# Shaping a Minibinder for Ferrous Iron Transport Protein A

This site on ferrous iron transport protein A poses a mixed chemical problem. Positively charged arginines lie among hydrophobic side chains and exposed backbone groups, so a binder must accommodate charge, cover nonpolar surface and satisfy hydrogen bonds within one small area.

Target sequence: MNESSGIKLLGELAQGIRGRVVRINAQGSLRRRILTMGLVPGVEIIVQGRAPLGDPMEIVVRGFRLTLRKEEANGVAVEVF

Starting minibinder, 75 residues: SREEREFNRMMAESVRDMLEAGLDPEWVGDIMVEHQGQFDAIMAAGDYRQARRFHDAVLETLEYIAREGREEAAQ

In silico complex, binder last:
């Protein structure tokens, strides 16, 4: 069964999944890095892929490809479409 | 180009807003460098429709960041 909609961590999403950022859970410098990359509430993301060990991952946000470490991705809560 | 002038104007206004909101100037600088680099790459690819969409998305991002700064300063 395909995964239903719901709120998940960005780092848990499989390739091809789309979602909308709902909250940034990270604190301090990690939060700053996430916000600097444009991952703010309301933004749509698409997971493009992952390195063989699952870290880092590549997403598309605002039409631009970003590479995220697992630590960064796990600081972002996403509502899955 | 018109797209570059409009983006640069938006970025300058956003810098002012973020600094007035109390954000760390070094962080504001990092934000500006990151988004300018992304915009420049889109323009170099000749994708002006994407550049306009990126402009609008960045504005929303920077407005969110400034609002968060103002809310933290008010606590």
């Amino acid at each position: 069964m395909n995964e239903s909609s719901g709120i998940k961590l960005l780092g848990e999403l499989a390739q091809g999944i789309r979602g909308r950022v709902v909250r940034i859970n990270a604190q301090g410098s990690l939060r700053r890095r996430i916000l600097t990359m444009g991952l703010v509430p309301g933004v749509e993301i698409i997971v493009q892929g992952r390195a063989p060990l699952g870290d880092p991952m590549e997403i598309v946000v605002r039409g631009f490809r970003l590479t995220l470490r697992k630590e960064e991705a796990n600081g972002v809560a996403v509502e899955v479409f | 180009s018109r797209e570059e002038r409009e983006f640069n104007r938006m970025m300058a206004e956003s810098v002012r807003d973020m600094l007035e909101a109390g954000l760390d100037p070094e962080w504001v600088g990092d934000i500006m460098v990151e988004h300018q680099g992304q915009f420049d790459a889109i323009m170099a690819a000749g994708d002006y429709r994407q550049a306009r969409r990126f402009h609008d998305a960045v504005l929303e991002t920077l407005e969110y960041i400034a609002r968060e700064g103002r809310e933290e300063a008010a606590q």

The binder faces the site with its second and third helices and the loop before helix 2. Each step applies one or more replacements to the incumbent, the best design so far. Residues belong to the binder unless marked as the target's. All structures and binding effects described here are computed predictions, and none has been measured.

## Step 1: Gln38→Leu

Gln38, in helix 2, hydrogen-bonds to target Arg62 and rests against target Phe64. With leucine, the modelled interaction gets much weaker. No reliable binding arrangement emerges, perhaps because leucine cannot supply the amide's hydrogen bond.

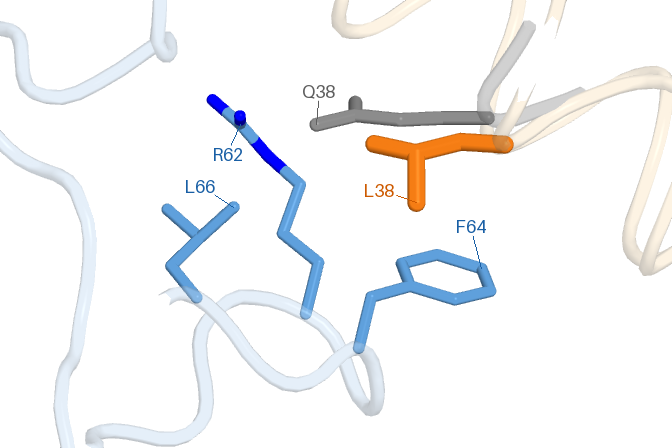
Gln38→Leu beside target Arg62, Phe64 and Leu66, with the old side chain gray, the new one orange and target residues blue. Here and below, any dashes link polar atoms that lie close in one sampled model; the text follows the consensus of the predictions, so the two can differ.

## Step 2: His35→Leu

His35, also in helix 2, hydrogen-bonds to target Arg62. Leucine is predicted to impair binding severely. It only grazes target Thr36, and although Phe54 gains contact with target Phe64, Glu34 loses its salt bridge to target Arg33. Position 35 appears to need a hydrogen-bonding group.

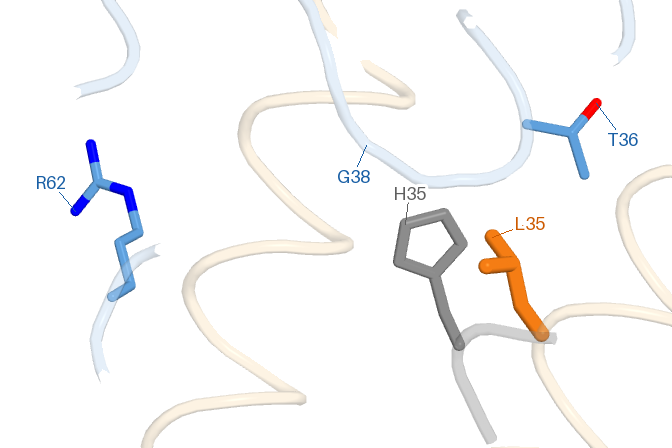
His35→Leu near target Thr36, Gly38 and Arg62.

## Step 3: Trp27→Leu + Phe54→Glu + Glu68→Gln

Trp27, in helix 2, lies against target Arg32 and Leu35 and hydrogen-bonds to target Thr36. In helix 3, Phe54 contacts target Arg62, while Glu68 forms a salt bridge with target Arg31. The variant scores far below the incumbent and cannot be placed reliably on the target. Two aromatic side chains and a salt bridge go together, so the blame cannot be assigned.

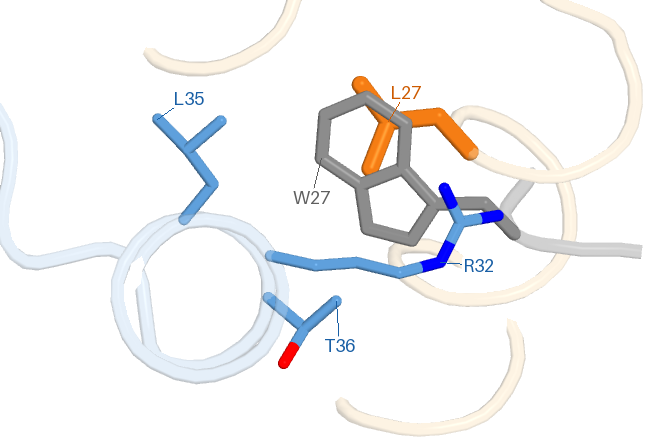
Trp27→Leu with target Arg32, Leu35 and Thr36.

## Step 4: Leu23→Val

Leu23 sits in the loop before helix 2, without lasting target contact. The valine variant outperforms the starting design in silico and becomes the incumbent.

Valine makes no persistent contact either, but the interface shifts. Gln50 and Phe54 now meet target Phe64, and Ala57 gains a backbone hydrogen bond with target Arg62, while Glu34 releases target Arg33 and Gln38 leaves target Phe64. The shorter, β-branched side chain may change how the loop seats the helices.

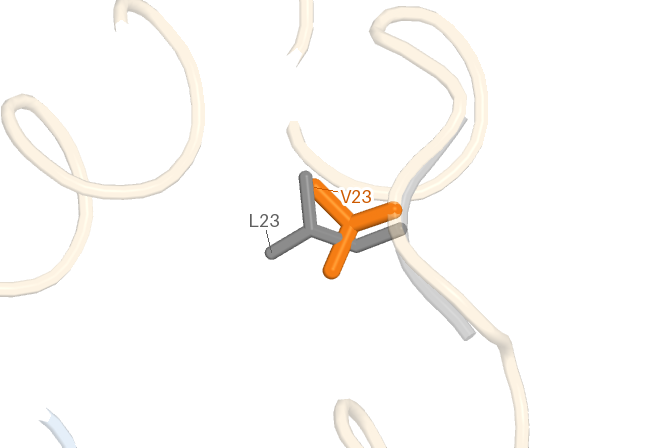
Leu23→Val, with no target residue close enough to draw.

## Step 5: Arg70→Lys

Arg70, late in helix 3, has no regular partner on the target. The lysine variant is expected to be a weaker binder. Lysine also finds no partner. Gln38 displaces Gln50 at target Phe64, and Ala57 loses its hydrogen bond, but the contacts do not explain how this charge-preserving replacement acts at a distance.

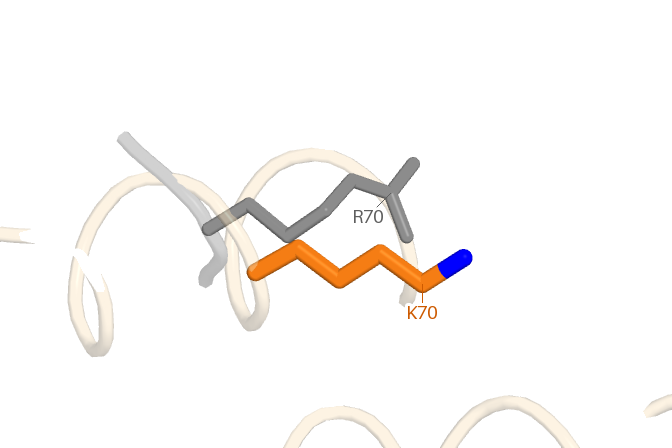
Arg70→Lys, with no target residue in drawing range.

## Step 6: Asp24→His + Phe54→Asp + Thr61→Ile

Loop residue Asp24 leans on target Arg32 and forms a salt bridge with it. Phe54 touches target Phe64, and Thr61, in helix 3, hydrogen-bonds to target Arg62. Together the replacements are predicted to impair binding greatly, leaving no well-defined complex. The loss of a charge pair, an aromatic contact or a hydroxyl could each contribute.

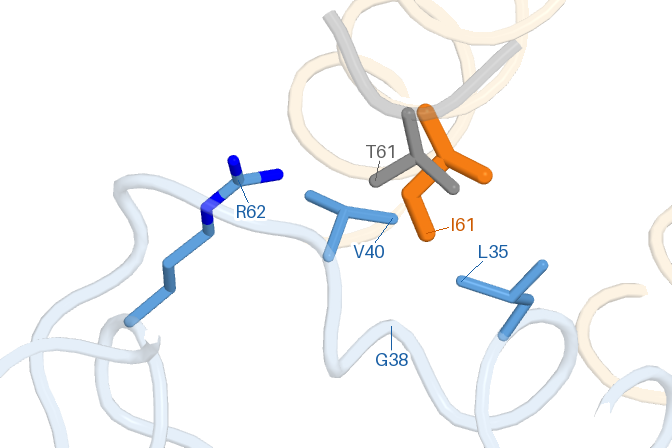
Thr61→Ile among target Leu35, Gly38, Val40 and Arg62.

## Step 7: Trp27→Asn

The indole of Trp27 covers target Arg32 and Leu35 while hydrogen-bonding to target Thr36. Asparagine scores far below it, and the binder's placement becomes uncertain. An amide can donate a hydrogen bond, but probably lacks the reach and broad face needed here.

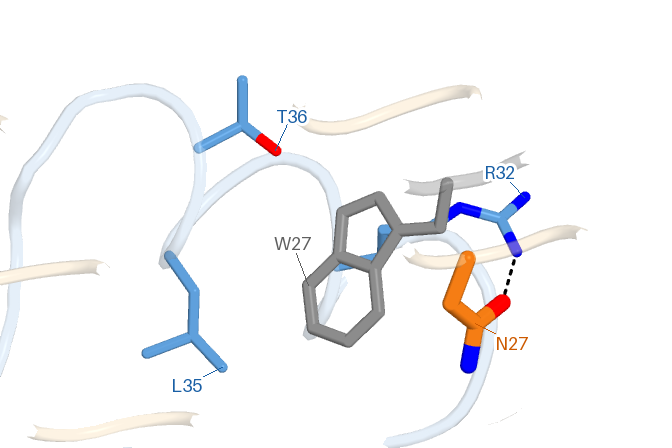
Trp27→Asn facing target Arg32, Leu35 and Thr36.

## Step 8: Thr61→Ile

Thr61, hydrogen-bonded to target Arg62, is now replaced alone. The modelled interaction gets weaker. Isoleucine settles against target Gly38, Asp30 pairs with target Arg32, and Glu34 reaches target Arg33 and Met37. These gains apparently fail to offset the lost hydrogen bonds of Thr61 and Ala57 and the departure of Gln50 from target Phe64. A small polar residue may fit better.

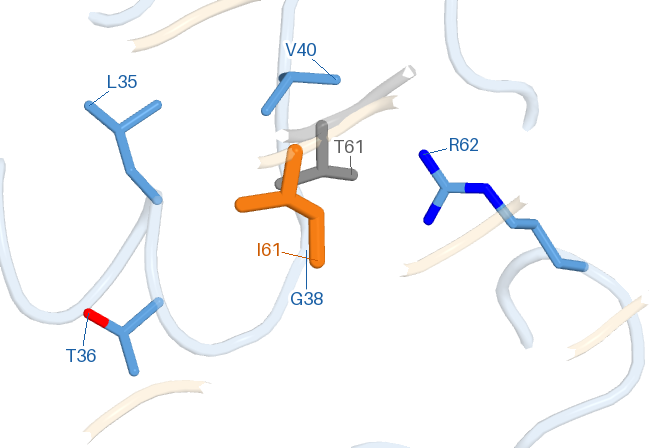
Thr61→Ile beside target Leu35, Thr36, Gly38, Val40 and Arg62.

## Step 9: Trp27→Asp

Trp27 still spans target Arg32, Leu35 and Thr36. The aspartate variant is expected to be a much weaker binder, with no dependable bound structure. A carboxylate could in principle pair with the arginine, but charge seems a poor substitute for the ring's packing.

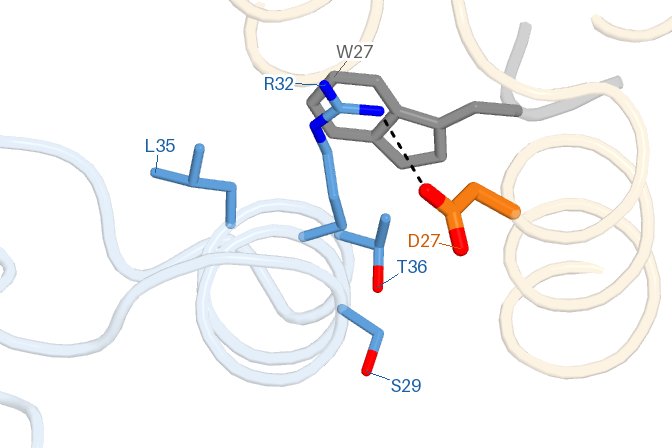
Trp27→Asp near target Ser29, Arg32, Leu35 and Thr36.

## Step 10: Phe54→Leu

Phe54 makes an aromatic contact with target Phe64. Leucine underperforms it in silico, although it touches the same residue. Asp30 gains a salt bridge to target Arg32 and Glu34 meets target Met37, but His35 and Ala57 lose hydrogen bonds. The flat ring may support an alignment that leucine cannot hold.

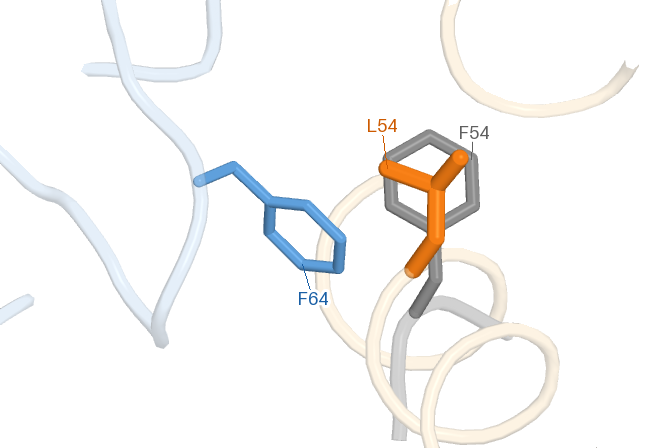
Phe54→Leu opposite target Phe64.

## Step 11: His35→Tyr

In the incumbent, His35 hydrogen-bonds to the backbone of target Thr36. Tyrosine is predicted to improve binding and is carried forward with Val23.

It keeps that bond and adds packing against the same threonine. A larger ring with a polar tip plausibly does both jobs, outweighing the lost contacts of Ile31, Ile42 and Ala57 with target Thr36, Phe64 and Arg62, respectively.

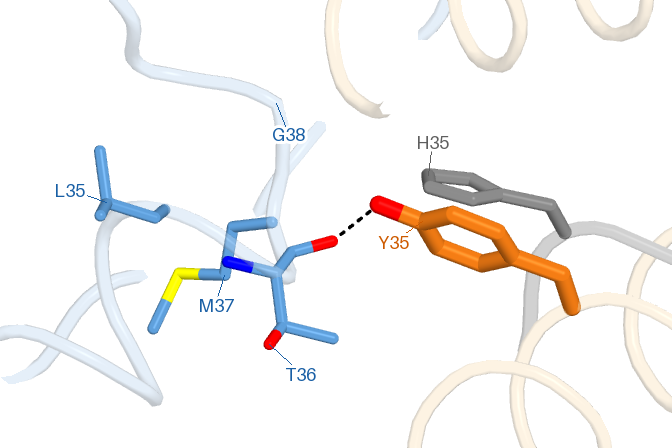
His35→Tyr alongside target Leu35, Thr36, Met37 and Gly38.

## Step 12: Asp24→Phe

Asp24 holds target Arg32 through close contact and a salt bridge. The phenylalanine variant scores far below the incumbent and yields no convincing complex. Aromatic rings can stack on arginine, but this loop position seems to depend on negative charge.

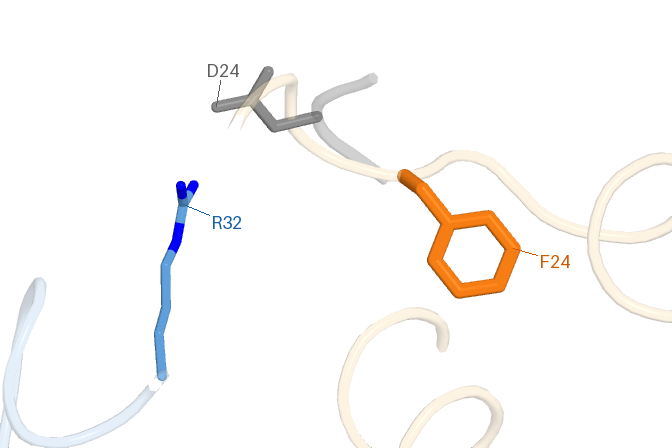
Asp24→Phe near target Arg32, with the variant laid onto the earlier design's pose.

## Step 13: Thr61→Phe

Thr61 now rests on target Gly38. With phenylalanine, the modelled interaction gets much weaker. The ring nevertheless touches target Leu35, Thr36, Gly38 and Val40, and Tyr35 gains a hydrogen bond to the backbone of target Gly38. Tyr64, however, loses contact with target Leu35. The added bulk may crowd its neighbors, so more contacts need not mean a better fit.

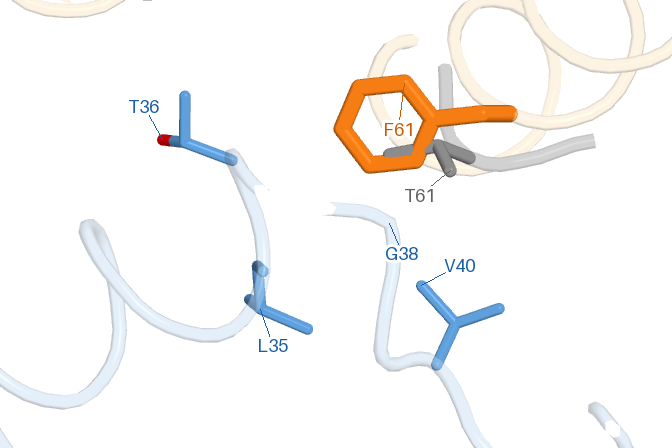
Thr61→Phe among target Leu35, Thr36, Gly38 and Val40.

## Step 14: Trp27→Asp

This replacement recurs with Tyr35 present and Trp27 still engaging target Arg32, Leu35 and Thr36. The variant underperforms badly in silico and has no trustworthy placement. Tyrosine at position 35 apparently cannot compensate for the missing indole.

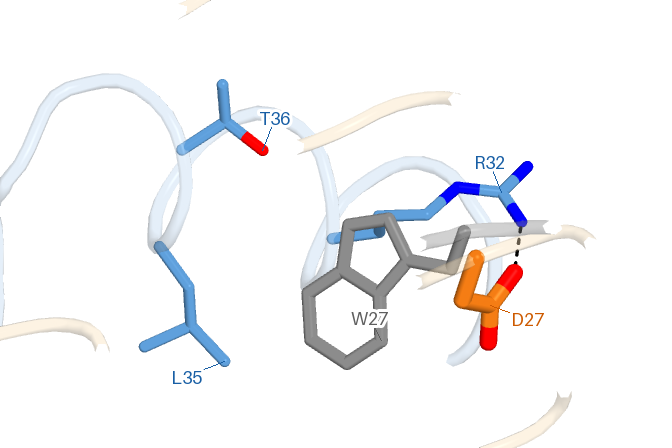
Trp27→Asp with target Arg32, Leu35 and Thr36.

## Step 15: Asp24→Trp

Asp24 remains salt-bridged to target Arg32. Tryptophan is predicted to impair binding sharply, and the bound arrangement is unresolved. As with phenylalanine, lost charge, added bulk or both are likely responsible.

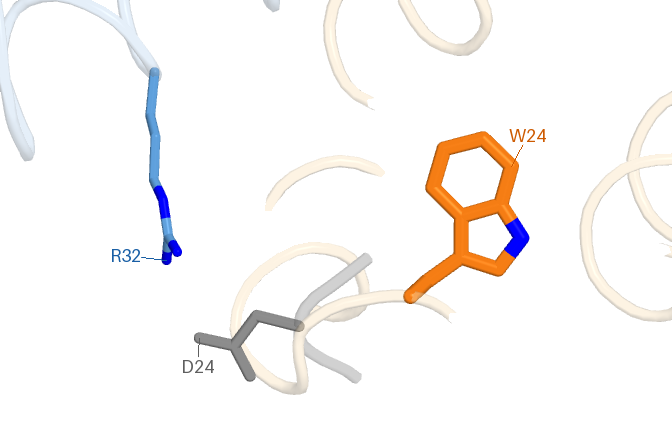
Asp24→Trp near target Arg32, with the variant superimposed on the earlier design's pose.

## Step 16: Gln50→Lys

Gln50, in helix 3, hydrogen-bonds to the backbone of target Gly63 and touches target Phe64. The modelled interaction gets stronger, so Lys50 joins Val23 and Tyr35 in the incumbent. Lysine keeps the contact with the ring but drops the hydrogen bond. Its methylene chain and positive charge can both suit an aromatic neighbor, though the contacts alone do not explain the gain.

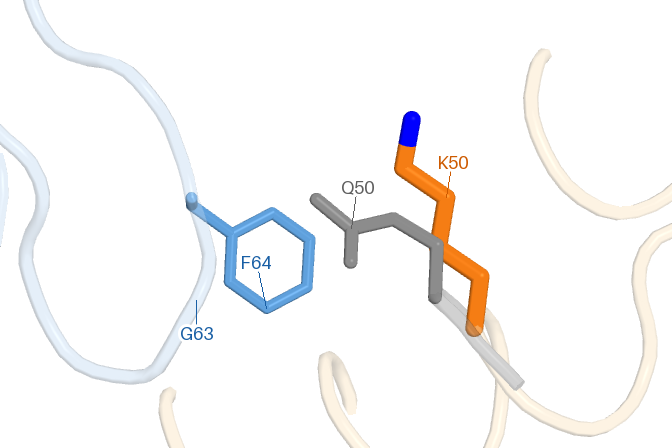
Gln50→Lys beside target Gly63 and Phe64.

## Step 17: Glu3→Ile

Glu3 lies in helix 1 and makes no sustained target contact. Predicted binding is essentially unchanged, and the incumbent stays. Isoleucine likewise remains out of the interface, which probably accounts for the neutral result.

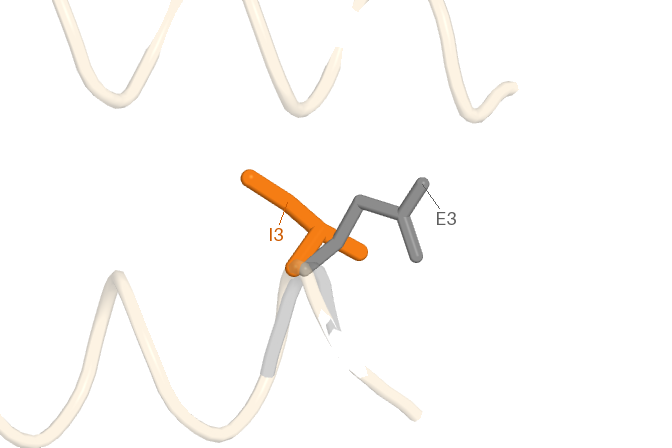
Glu3→Ile, with no target residue near enough to show.

## Step 18: Glu3→Ile + Tyr35→Lys + Ala57→Trp

Glu3 is away from the interface, Tyr35 contacts target Thr36 and bonds to its backbone, and Ala57, in helix 3, only brushes target Arg62. The combination scores above the incumbent, and all three replacements are kept.

Ile3 has no lasting contact, while Lys35 retains the backbone bond without tyrosine's packing. Trp57 hydrogen-bonds to the backbone of target Gly38 and nestles among target Gly38, Val61, Arg62, Phe64 and Leu66. Glu34 regains its salt bridge to target Arg33, and Ile42 returns to target Phe64. The indole plausibly fills space that alanine leaves empty, but neither Trp57 nor Lys35 is tested alone, so the credit belongs to the combination.

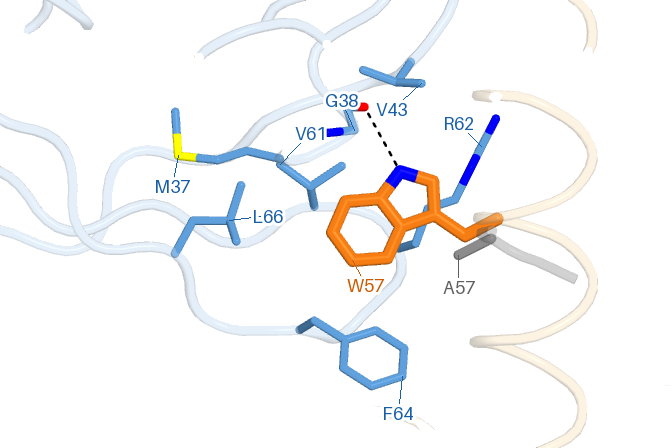
Ala57→Trp amid target Met37, Gly38, Val43, Val61, Arg62, Phe64 and Leu66.

## The resulting design

The best design overall carries Glu3→Ile + Leu23→Val + His35→Lys + Gln50→Lys + Ala57→Trp. It is expected to be a much stronger binder than the start, and its interface is modelled with confidence.

Final sequence: SRIEREFNRMMAESVRDMLEAGVDPEWVGDIMVEKQGQFDAIMAAGDYRKARRFHDWVLETLEYIAREGREEAAQ

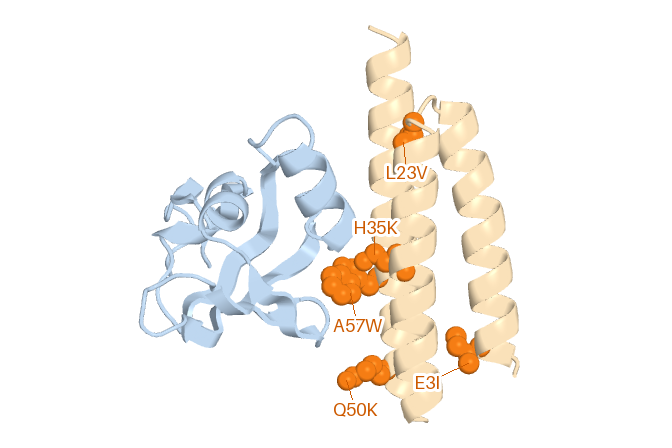
The final complex, with the target pale blue, the binder pale orange and side chains that differ from the start as orange spheres.

## What this target wants from a binder

Around target Arg32, Leu35 and Thr36, the predictions favor a small acid at position 24, tryptophan at 27 and a hydrogen-bond donor at 35. Around target Phe64, they favor lysine at 50, an aromatic ring at 54 and, within the tested combination, tryptophan at 57. They also prefer compact threonine at 61, polar glutamine at 38 and, outside the interface, valine at 23 and arginine at 70.

In the final model, Glu34, Glu60 and Glu68 pair with target Arg33, Arg62 and Arg31, respectively, while Tyr64 and Ile65 cover the nonpolar patch around target Leu35. No step isolates their contributions.

The predictions argue against bulky aromatics at 24, larger hydrophobic residues at 61, smaller side chains at 27, and leucine at 35, 38 or 54. Overall, they favor acids opposite the arginines, donors opposite exposed backbone, and large rings only where the surface has room.